The target was a cupin type-2 domain-containing protein from Chloroflexota.

Target sequence: MTILNKKDPEILGPGVERHEIVSGDTGADSLSVAEVNVDSDSTVPTHLHPTEEAMVITEGQLEAVIGDQVVSVSAGQTVYAPAGVKHGFKNISGSKASILAIFPTGKVERTLVD

Starting nanobody, numbered sequentially like the target: QVQLVESGGGLVQAGGSLRLSCAASGIILKDLSTAWYRQDPGKQRALVARITVAGITVYDDSVKGRFTISRDNAKNTVHLQMNSLKPEDTAVYYCNAFDLRKNRDYWGQGTQVTVSS

Structure prediction before any mutation:
Amino acid sequence: MTILNKKDPEILGPGVERHEIVSGDTGADSLSVAEVNVDSDSTVPTHLHPTEEAMVITEGQLEAVIGDQVVSVSAGQTVYAPAGVKHGFKNISGSKASILAIFPTGKVERTLVD
Amino acid sequence: QVQLVESGGGLVQAGGSLRLSCAASGIILKDLSTAWYRQDPGKQRALVARITVAGITVYDDSVKGRFTISRDNAKNTVHLQMNSLKPEDTAVYYCNAFDLRKNRDYWGQGTQVTVSS
């Protein structure tokens, strides 16, 4: 398969949708790519992965947690989280925000922070 | 024990002003995203204004230019200055603090604002 479309959304929480594009289900051995759409004032709860992740902000402005730091990020910036480093987002723009999430694995695992 | 306590609500004539205050104990507001929400009868709470950890402010379009959110880190309070009030601003207003690092929301008890024509 060489041309892929994003799949129907998985609901990650109130106002947060994830559209898988590339994964083990599409034949990738070591790659996942997904679009995450975050409604205004919605939150991607802080979580971590056993792998690193690149999170490219493609639309909007968000407040991000990376480890213990809280920073603002906006379209054109990328958040990088090493394996085991917690991260999360709150959409602080007045409209939809979008994140392109990229993982070095065909199967993404996630652990929510209590 | 975390508490958020709102004050400053009440009855005011259209065109008037109110200043809502929210005092926090058990948490430090400068480290948190803080906000004012409103709730109309039968509806879900809606964002009115937010001030982020970095100090970025966000307003609902209906209140831009009339309402101002601010945070006093020394007093551990957040405020909503409400100017040029209209009858449609009538609602219960709630103080919110959100700790993204812990996935935790904190809410106040709410304060009634009533704007008469």
């Amino acid at each position: 398969m060489t041309i892929l479309n994003k799949k129907d959304p998985e609901i990650l929480g109130p106002g947060v949708e994830r559209h898988e594009i590339v994964s083990g289900d599409t034949g990738a051995d070591s790659l996942s790519v997904a679009e995450v759409n975050v409604d205004s004032d919605s939150t991607v709860p802080t979580h971590l992965h056993p792998t690193e992740e690149a999170m490219v902000i493609t639309e909007g402005q968000l407040e991000a947690v990376i480890g213990d730091q809280v920073v603002s990020v906006s379209a054109g910036q990328t958040v990088y989280a090493p394996a085991g480093v917690k991260h999360g987002f709150k959409n602080i723009s007045g409209s939809k925000a979008s994140i392109l999430a990229i993982f070095p694995t065909g199967k993404v695992e996630r652990t929510l922070v209590d | 024990q975390v508490q958020l306590v709102e004050s400053g609500g009440g009855l005011v004539q259209a065109g008037g002003s109110l200043r809502l205050s929210c005092a926090a104990s058990g948490i430090i507001l400068k480290d948190l995203s803080t906000a004012w929400y409103r709730q109309d009868p039968g509806k879900q709470r809606a964002l009115v204004a937010r001030i982020t950890v970095a100090g970025i402010t966000v307003y609902d379009d209906s209140v831009k230019g009339r309402f101002t959110i601010s945070r006093d880190n020394a007093k551990n309070t957040v405020h909503l200055q409400m100017n040029s009030l209209k009858p449609e601003d009538t609602a219960v207003y709630y103080c919110n603090a959100f700790d993204l690092r812990k996935n935790r929301d904190y809410w106040g008890q709410g304060t009634q604002v009533t704007v008469s024509s």

Every structure and binding outcome described here was predicted by computation, not measured.

The first trial made the change Ile56→Leu in CDR2 of the starting nanobody, which served as the template. Isoleucine only grazed the target's Gln61, Ser72 and Ile92. The change was predicted to be roughly neutral for binding, and the template was kept. Leucine brushed the same residues, so the position of the branch probably mattered little in so loose a contact.

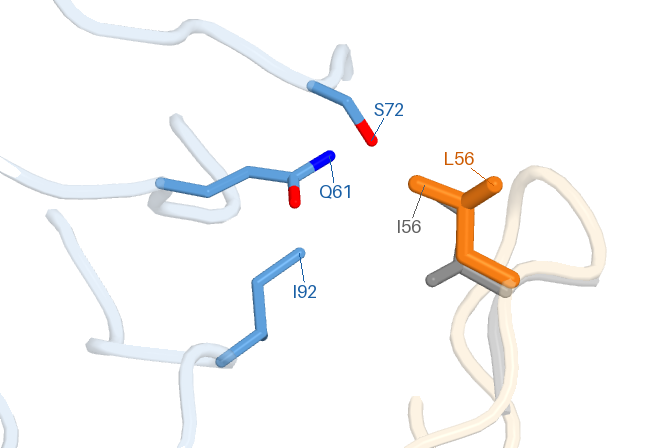
Ile56→Leu near the target's Gln61, Ser72 and Ile92, with the old side chain gray, the new one orange and target residues blue. The close-ups each come from a single predicted structure, whose polar contacts are dashed; the text counts only contacts that most of the models share.

Trial 2 made Val58→Met in CDR2, where valine rested on the target's Ile92. Under this variant, the predicted interaction was essentially unaffected, and valine stayed. Methionine kept the contact and also reached the target's Ser93, but the extra reach apparently added little.

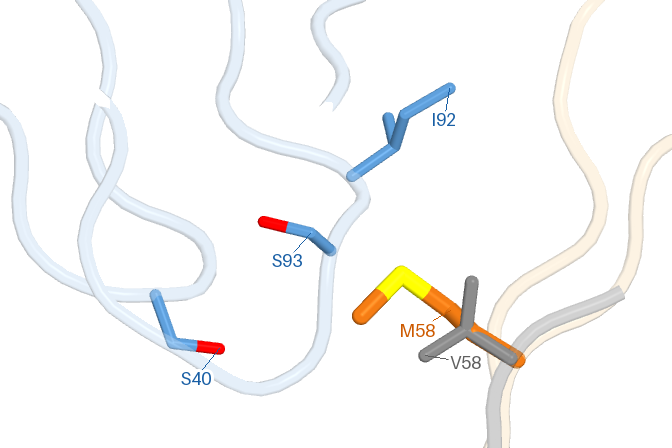
Val58→Met with the target's Ser40, Ile92 and Ser93.

Trial 3 combined Ser33→Asn in CDR1, Arg50→Phe in CDR2 and Arg101→Ser in CDR3. Ser33 grazed the target's Glu63, Arg50 formed a salt bridge with Asp41 while lying against Lys90, and Arg101 leaned on Val65 and Val70. This binder was a far weaker predicted candidate than the template and was dropped. No reliable complex emerged. Phenylalanine cannot form a salt bridge and serine lacks arginine's long carbon stem, but the effects could not be separated.

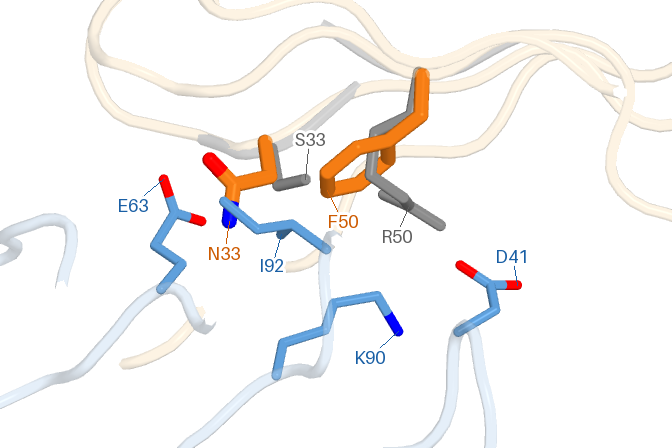
Arg50→Phe and Ser33→Asn laid onto the template's pose, with the target's Asp41, Glu63, Lys90 and Ile92.

Trial 4 joined Val53→Thr and Ala54→Ser in CDR2 with Asn103→Ile in CDR3. Val53 touched the target's Glu63 and Val70, Ala54 skimmed Glu63 and Ser72, and Asn103 lay on Pro45 and Thr46, hydrogen bonding to the backbone of Thr46 and Val113. The computed reading was a large loss in affinity, and the variant was discarded. Its placement was uncertain. Isoleucine cannot make the amide's hydrogen bonds, which was one possible cause.

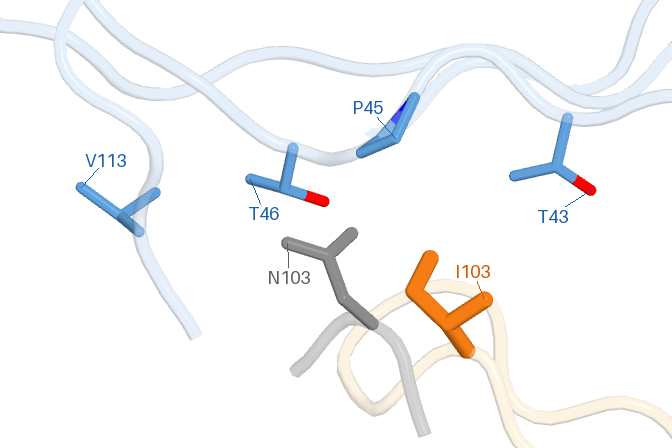
Asn103→Ile with the target's Thr43, Pro45, Thr46 and Val113.

Trial 5 made Arg50→Tyr, Thr52→Asn and Arg101→Asp. The old residues met, respectively, the target's Asp41 and Lys90, its Ile92, and its Val65 and Val70. The prediction marked this as a much worse binder, and the template stood. No dependable pose was found. Losing the salt bridge may have contributed, as may placing a carboxylate near two valines and the target's Asp68.

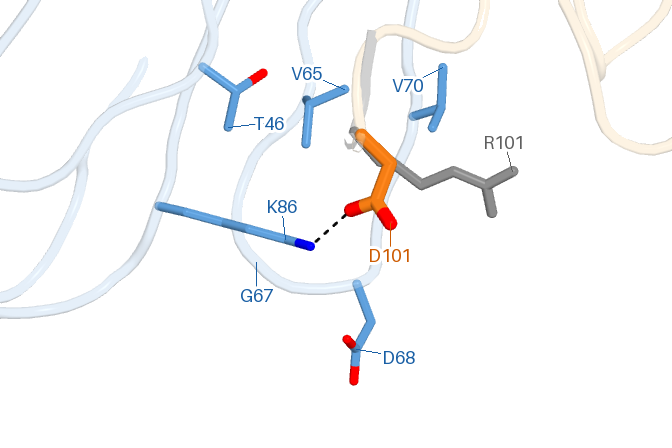
Arg101→Asp with target residues including Val65, Asp68, Val70 and Lys86.

Trial 6 combined Val53→Arg, Ile56→Phe and, in CDR3, Leu100→Lys. Val53 lay on the target's Glu63 and Val70, and Ile56 sat loosely by Gln61, Ser72 and Ile92. Leu100 nestled among the target's Ala64, Val65, Gly88 and Phe89, its backbone hydrogen bonded to Thr46. With these changes, the modelled interaction was strongly disfavoured, and none was kept. The binder could not be placed with confidence, perhaps because two charged groups had entered largely nonpolar contacts.

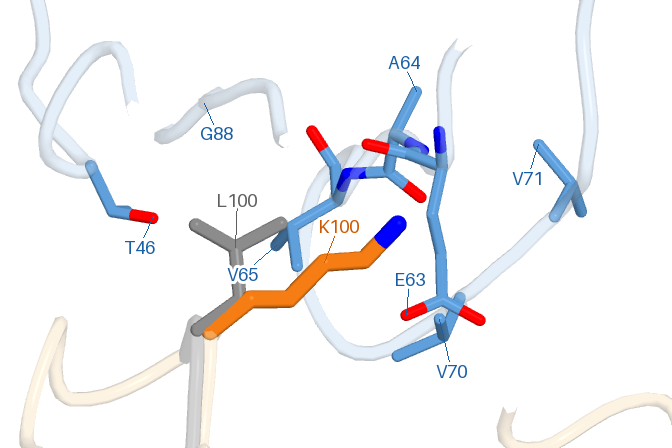
Leu100→Lys laid onto the template's pose, with target residues including Thr46, Ala64, Val65 and Gly88.

Trial 7 made Leu100→Tyr, Arg101→Asp and Asn103→Leu, altering the CDR3 residues that covered the target's Val65, Val70 and Phe89 and bonded to Thr46 and Val113. The resulting binder fell far below the template in predicted strength and was set aside. It had no convincing pose. Polar groups had entered nonpolar contacts while a hydrogen-bonding amide was removed, and either could have hurt.

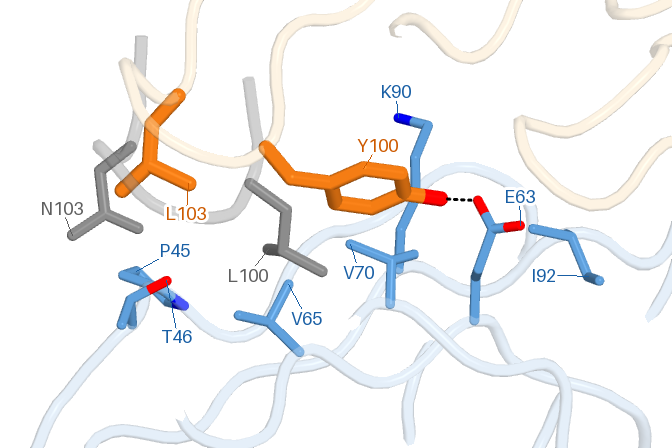
Leu100→Tyr and Asn103→Leu with target residues including Pro45, Thr46, Val65 and Val70.

Trial 8 made Thr52→Ala, Phe98→Leu and Leu100→Phe. Thr52 touched the target's Ile92, Phe98 in CDR3 lay on Thr43 and Lys90, and Leu100 occupied the patch around Val65 and Phe89. The calculation indicated a gain in affinity, and this variant became the template. Ala52 now met the target's Glu63, while Leu98 retained only Lys90. Phe100 kept the backbone bond to the target's Thr46 and spread over Glu63, Val65, Val70, Phe89 and Lys90. The binder's Ser33 and Asn103 gained hydrogen bonds to Glu63 and Thr46, respectively, although its Arg50, Val53 and Arg101 each lost a contact. The smaller side chains may have eased the fit, but this trial could not apportion credit.

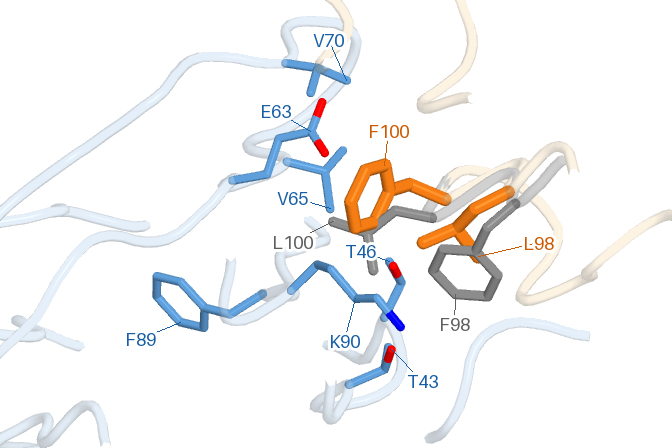
Leu100→Phe and Phe98→Leu with target residues including Thr43, Val65, Phe89 and Lys90.

Trial 9 combined Ala52→Gly, Phe100→Tyr and Asn103→His. Ala52 touched the target's Glu63, Phe100 covered the Val65 patch, and Asn103 bonded to Thr46 and Val113. The set was predicted to give a much worse binder and was not adopted. No trustworthy complex was obtained. A more flexible CDR2, a hydroxyl on the nonpolar patch and altered hydrogen-bond geometry were all possible causes.

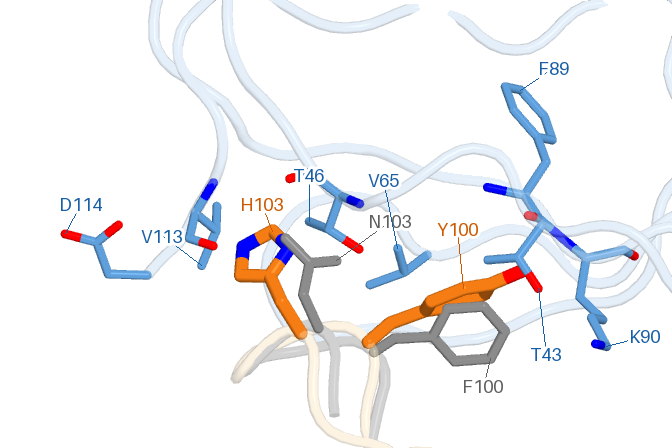
Phe100→Tyr and Asn103→His laid onto the template's pose, with target residues including Thr46, Val65, Phe89 and Val113.

Trial 10 made Phe100→Thr alone, replacing the ring that lay on the target's Glu63, Val65, Val70, Phe89 and Lys90. Under this change, the predicted interaction was heavily disfavoured, and phenylalanine remained. The model found no settled pose. Threonine was probably too short and polar for a patch that both leucine and phenylalanine could cover.

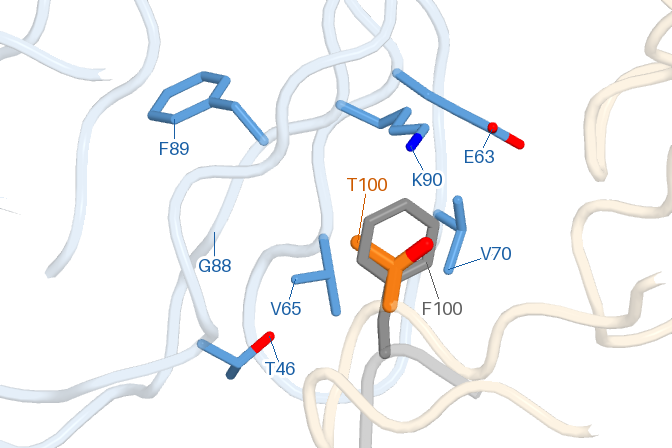
Phe100→Thr laid onto the template's pose, with target residues including Thr46, Val65, Val70 and Phe89.

Trial 11 made Ala54→Phe, where alanine only skimmed the target's Ser72. The binder carrying it was predicted to be far weaker than the template and was dropped. The ring reached the target's Val70 and Val71, and the backbone of the binder's Arg101 gained a hydrogen bond to Lys86. These added contacts did not explain the loss.

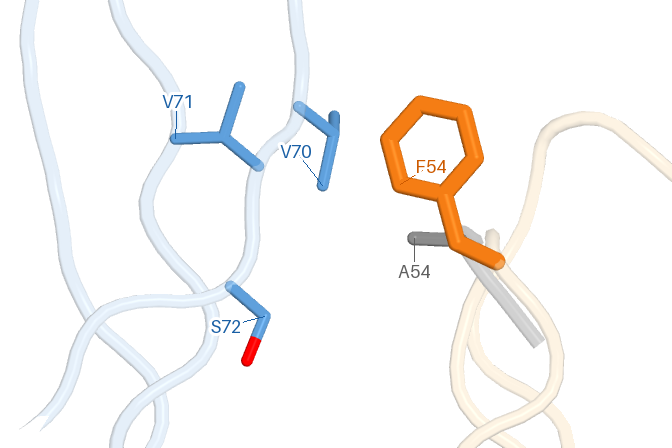
Ala54→Phe with the target's Val70, Val71 and Ser72.

Trial 12 made Val53→Ser. Valine rested on the target's Val70, and its backbone hydrogen bonded to Glu63. The computed result was a large loss in affinity, so valine stayed. Serine kept the backbone bond and added a side-chain bond to Glu63, but no longer touched Val70, and the binder's Asn103 lost a bond to Thr46. The new polar contact apparently could not replace the nonpolar one.

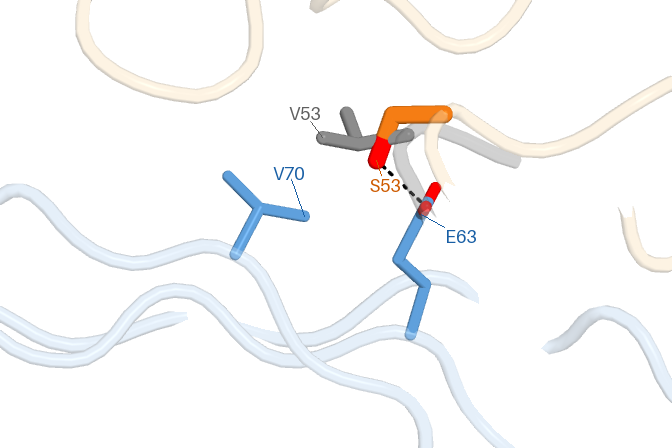
Val53→Ser with the target's Glu63 and Val70.

Trial 13 made Val53→Thr, at the same contact with the target's Glu63 and Val70. This was predicted to be a worse binder, and the template was unchanged. Threonine preserved both interactions, and the binder's Ala54 gained a backbone bond to Glu63. However, the binder's Phe100 shifted from Val70 toward Thr43 and Ala64, and its Ser33 and Asn103 each lost a hydrogen bond. The milder penalty than serine's suggested that valine's branched shape helped, but that a fully nonpolar side chain suited the site best.

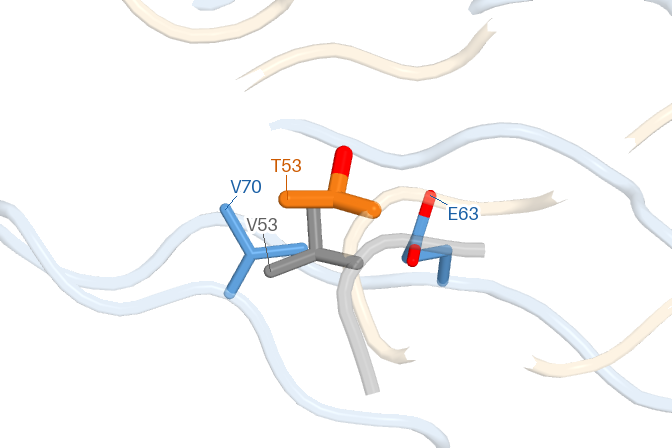
Val53→Thr with the target's Glu63 and Val70.

Trial 14 made Arg50→Asn. Arginine paired with the target's Asp41, though it also sat near the like charge of Lys90. With asparagine, the modelled interaction was strongly disfavoured, and arginine was retained. Asn50 hydrogen bonded to Lys90, but the salt bridge vanished, along with hydrogen bonds from the binder's Ser33, Arg101 and Asn103. The ion pair was probably worth more than relief from the nearby repulsion.

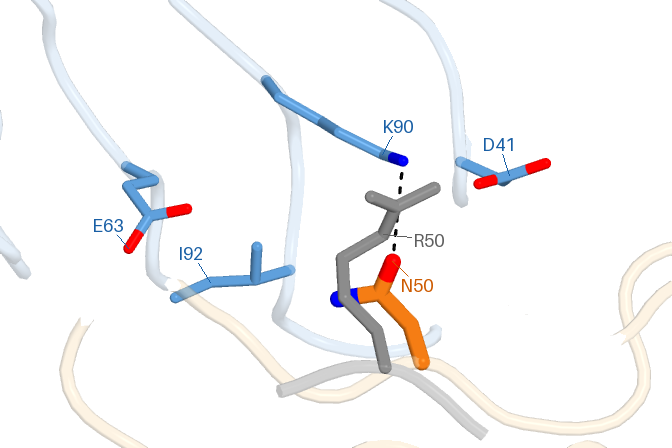
Arg50→Asn with the target's Asp41, Glu63, Lys90 and Ile92.

Trial 15 made Phe100→Leu, restoring the starting residue where the ring spanned the target's Glu63, Val65, Val70, Phe89 and Lys90. This binder was a stronger predicted candidate than the template and replaced it. Leucine kept the backbone bond to Thr46 and settled on Val65, Gly88 and Phe89. The binder's Arg101 now lay on Val65 and Val70 and its Ile56 on Gln61, although Ala52 left Glu63 and two hydrogen bonds were lost. Leucine probably fitted more compactly, leaving room for Arg101. The gain in trial 8 therefore appeared to come from Thr52→Ala, Phe98→Leu or both.

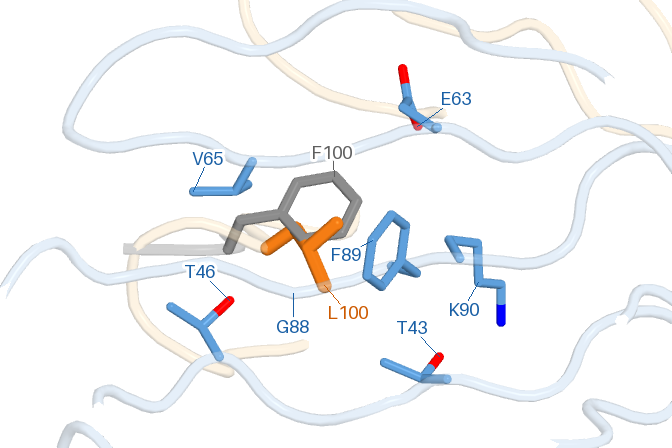
Phe100→Leu with target residues including Thr46, Val65, Gly88 and Phe89.

Trial 16 combined Arg50→Lys, Leu100→Phe and Asn103→Gln. The old residues held, respectively, the target's Asp41, the Val65 patch, and the backbone of Thr46 and Val113. The prediction read as a large loss in affinity, and the variant was discarded. No reliable pose was found. Phenylalanine had previously carried only a moderate cost, so the altered reach or bonding geometry at 50 or 103 probably contributed, despite the conserved charge and amide.

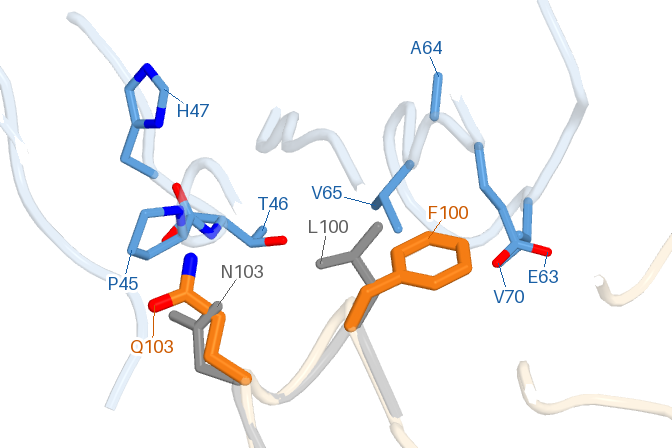
Leu100→Phe and Asn103→Gln laid onto the template's pose, with target residues including Pro45, Thr46, Val65 and Val70.

Trial 17 made Ser33→Ile, where serine hydrogen bonded to the target's Glu63. The change was predicted to give a much worse binder and was not kept. Isoleucine lay against the target's Lys90 instead, and the contacts of the binder's Ala52, Ala54 and Val58 shifted. A bulky nonpolar group probably fitted poorly between two charged residues.

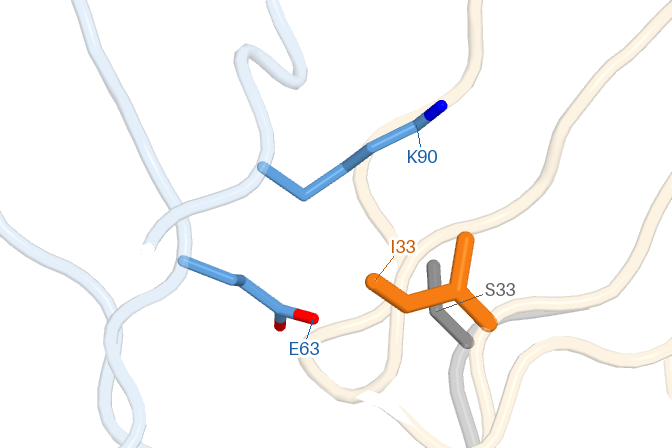
Ser33→Ile with the target's Glu63 and Lys90.

Trial 18 made Ser33→Gln, Ala54→Leu and Leu98→Ala. Ser33 bonded to the target's Glu63, Ala54 grazed Glu63 and Ser72, and Leu98 rested on Lys90. Under this variant, the predicted interaction was strongly disfavoured, and the template stood. Gln33 kept the hydrogen bond and touched Lys90, while Leu54 reached Val71 and Ser72 and bonded to Glu63 through its backbone. Ala98 had no lasting contact, and the binder's Ile56 left Gln61. Added bulk at 33 and 54 and lost packing at 98 could each have been responsible.

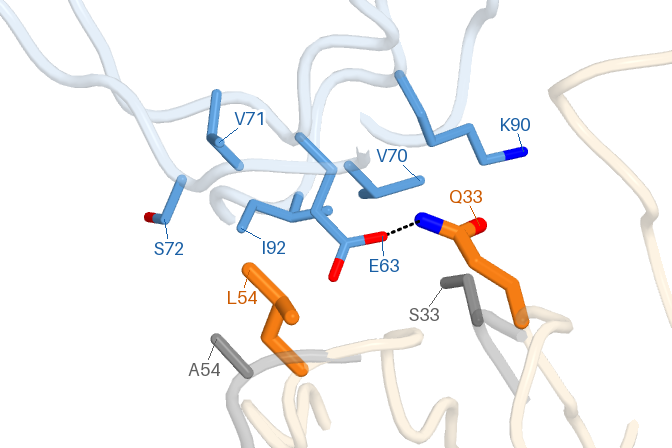
Ala54→Leu and Ser33→Gln with target residues including Glu63, Val71, Ser72 and Lys90.

The best design came from trial 15 and differed from the start only by Thr52→Ala and Phe98→Leu. It was predicted to bind far better than the starting nanobody, with a confidently modelled interface.

Final sequence: QVQLVESGGGLVQAGGSLRLSCAASGIILKDLSTAWYRQDPGKQRALVARIAVAGITVYDDSVKGRFTISRDNAKNTVHLQMNSLKPEDTAVYYCNALDLRKNRDYWGQGTQVTVSS

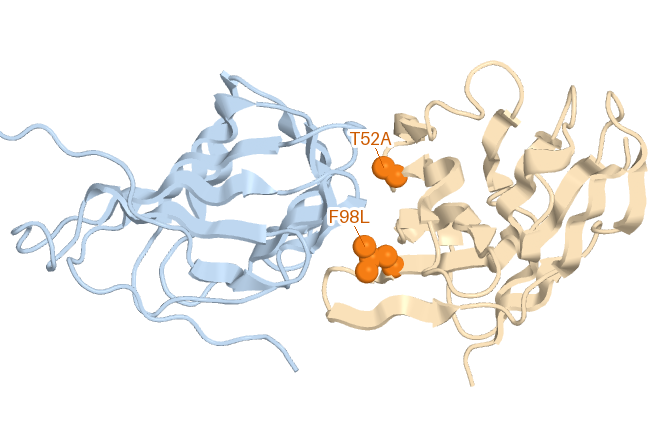
The final complex, with the target pale blue, the binder pale orange and the side chains that differ from the start as orange spheres.

Against this target, the predictions favoured nonpolar side chains of moderate size, supported by well-placed polar bonds. The binder's Leu100 suited the target's Val65, Gly88 and Phe89 better than phenylalanine did, and Val53 suited Val70 better than threonine or serine, with Arg101 lying alongside. The preferred polar anchors were Arg50, joined by framework Tyr37, at the target's Asp41, a small Ser33 at Glu63, and Asn103 at the backbone of Thr46 and Val113, though Arg101 and Asn103 were never changed alone. Ala52 and Leu98 were favoured as a pair, while positions 56 and 58 each tolerated another nonpolar residue. The predictions argued against removing the salt bridge, placing polar side chains at 53 or 100, and adding bulk at 33 or 54, even where doing so created new contacts.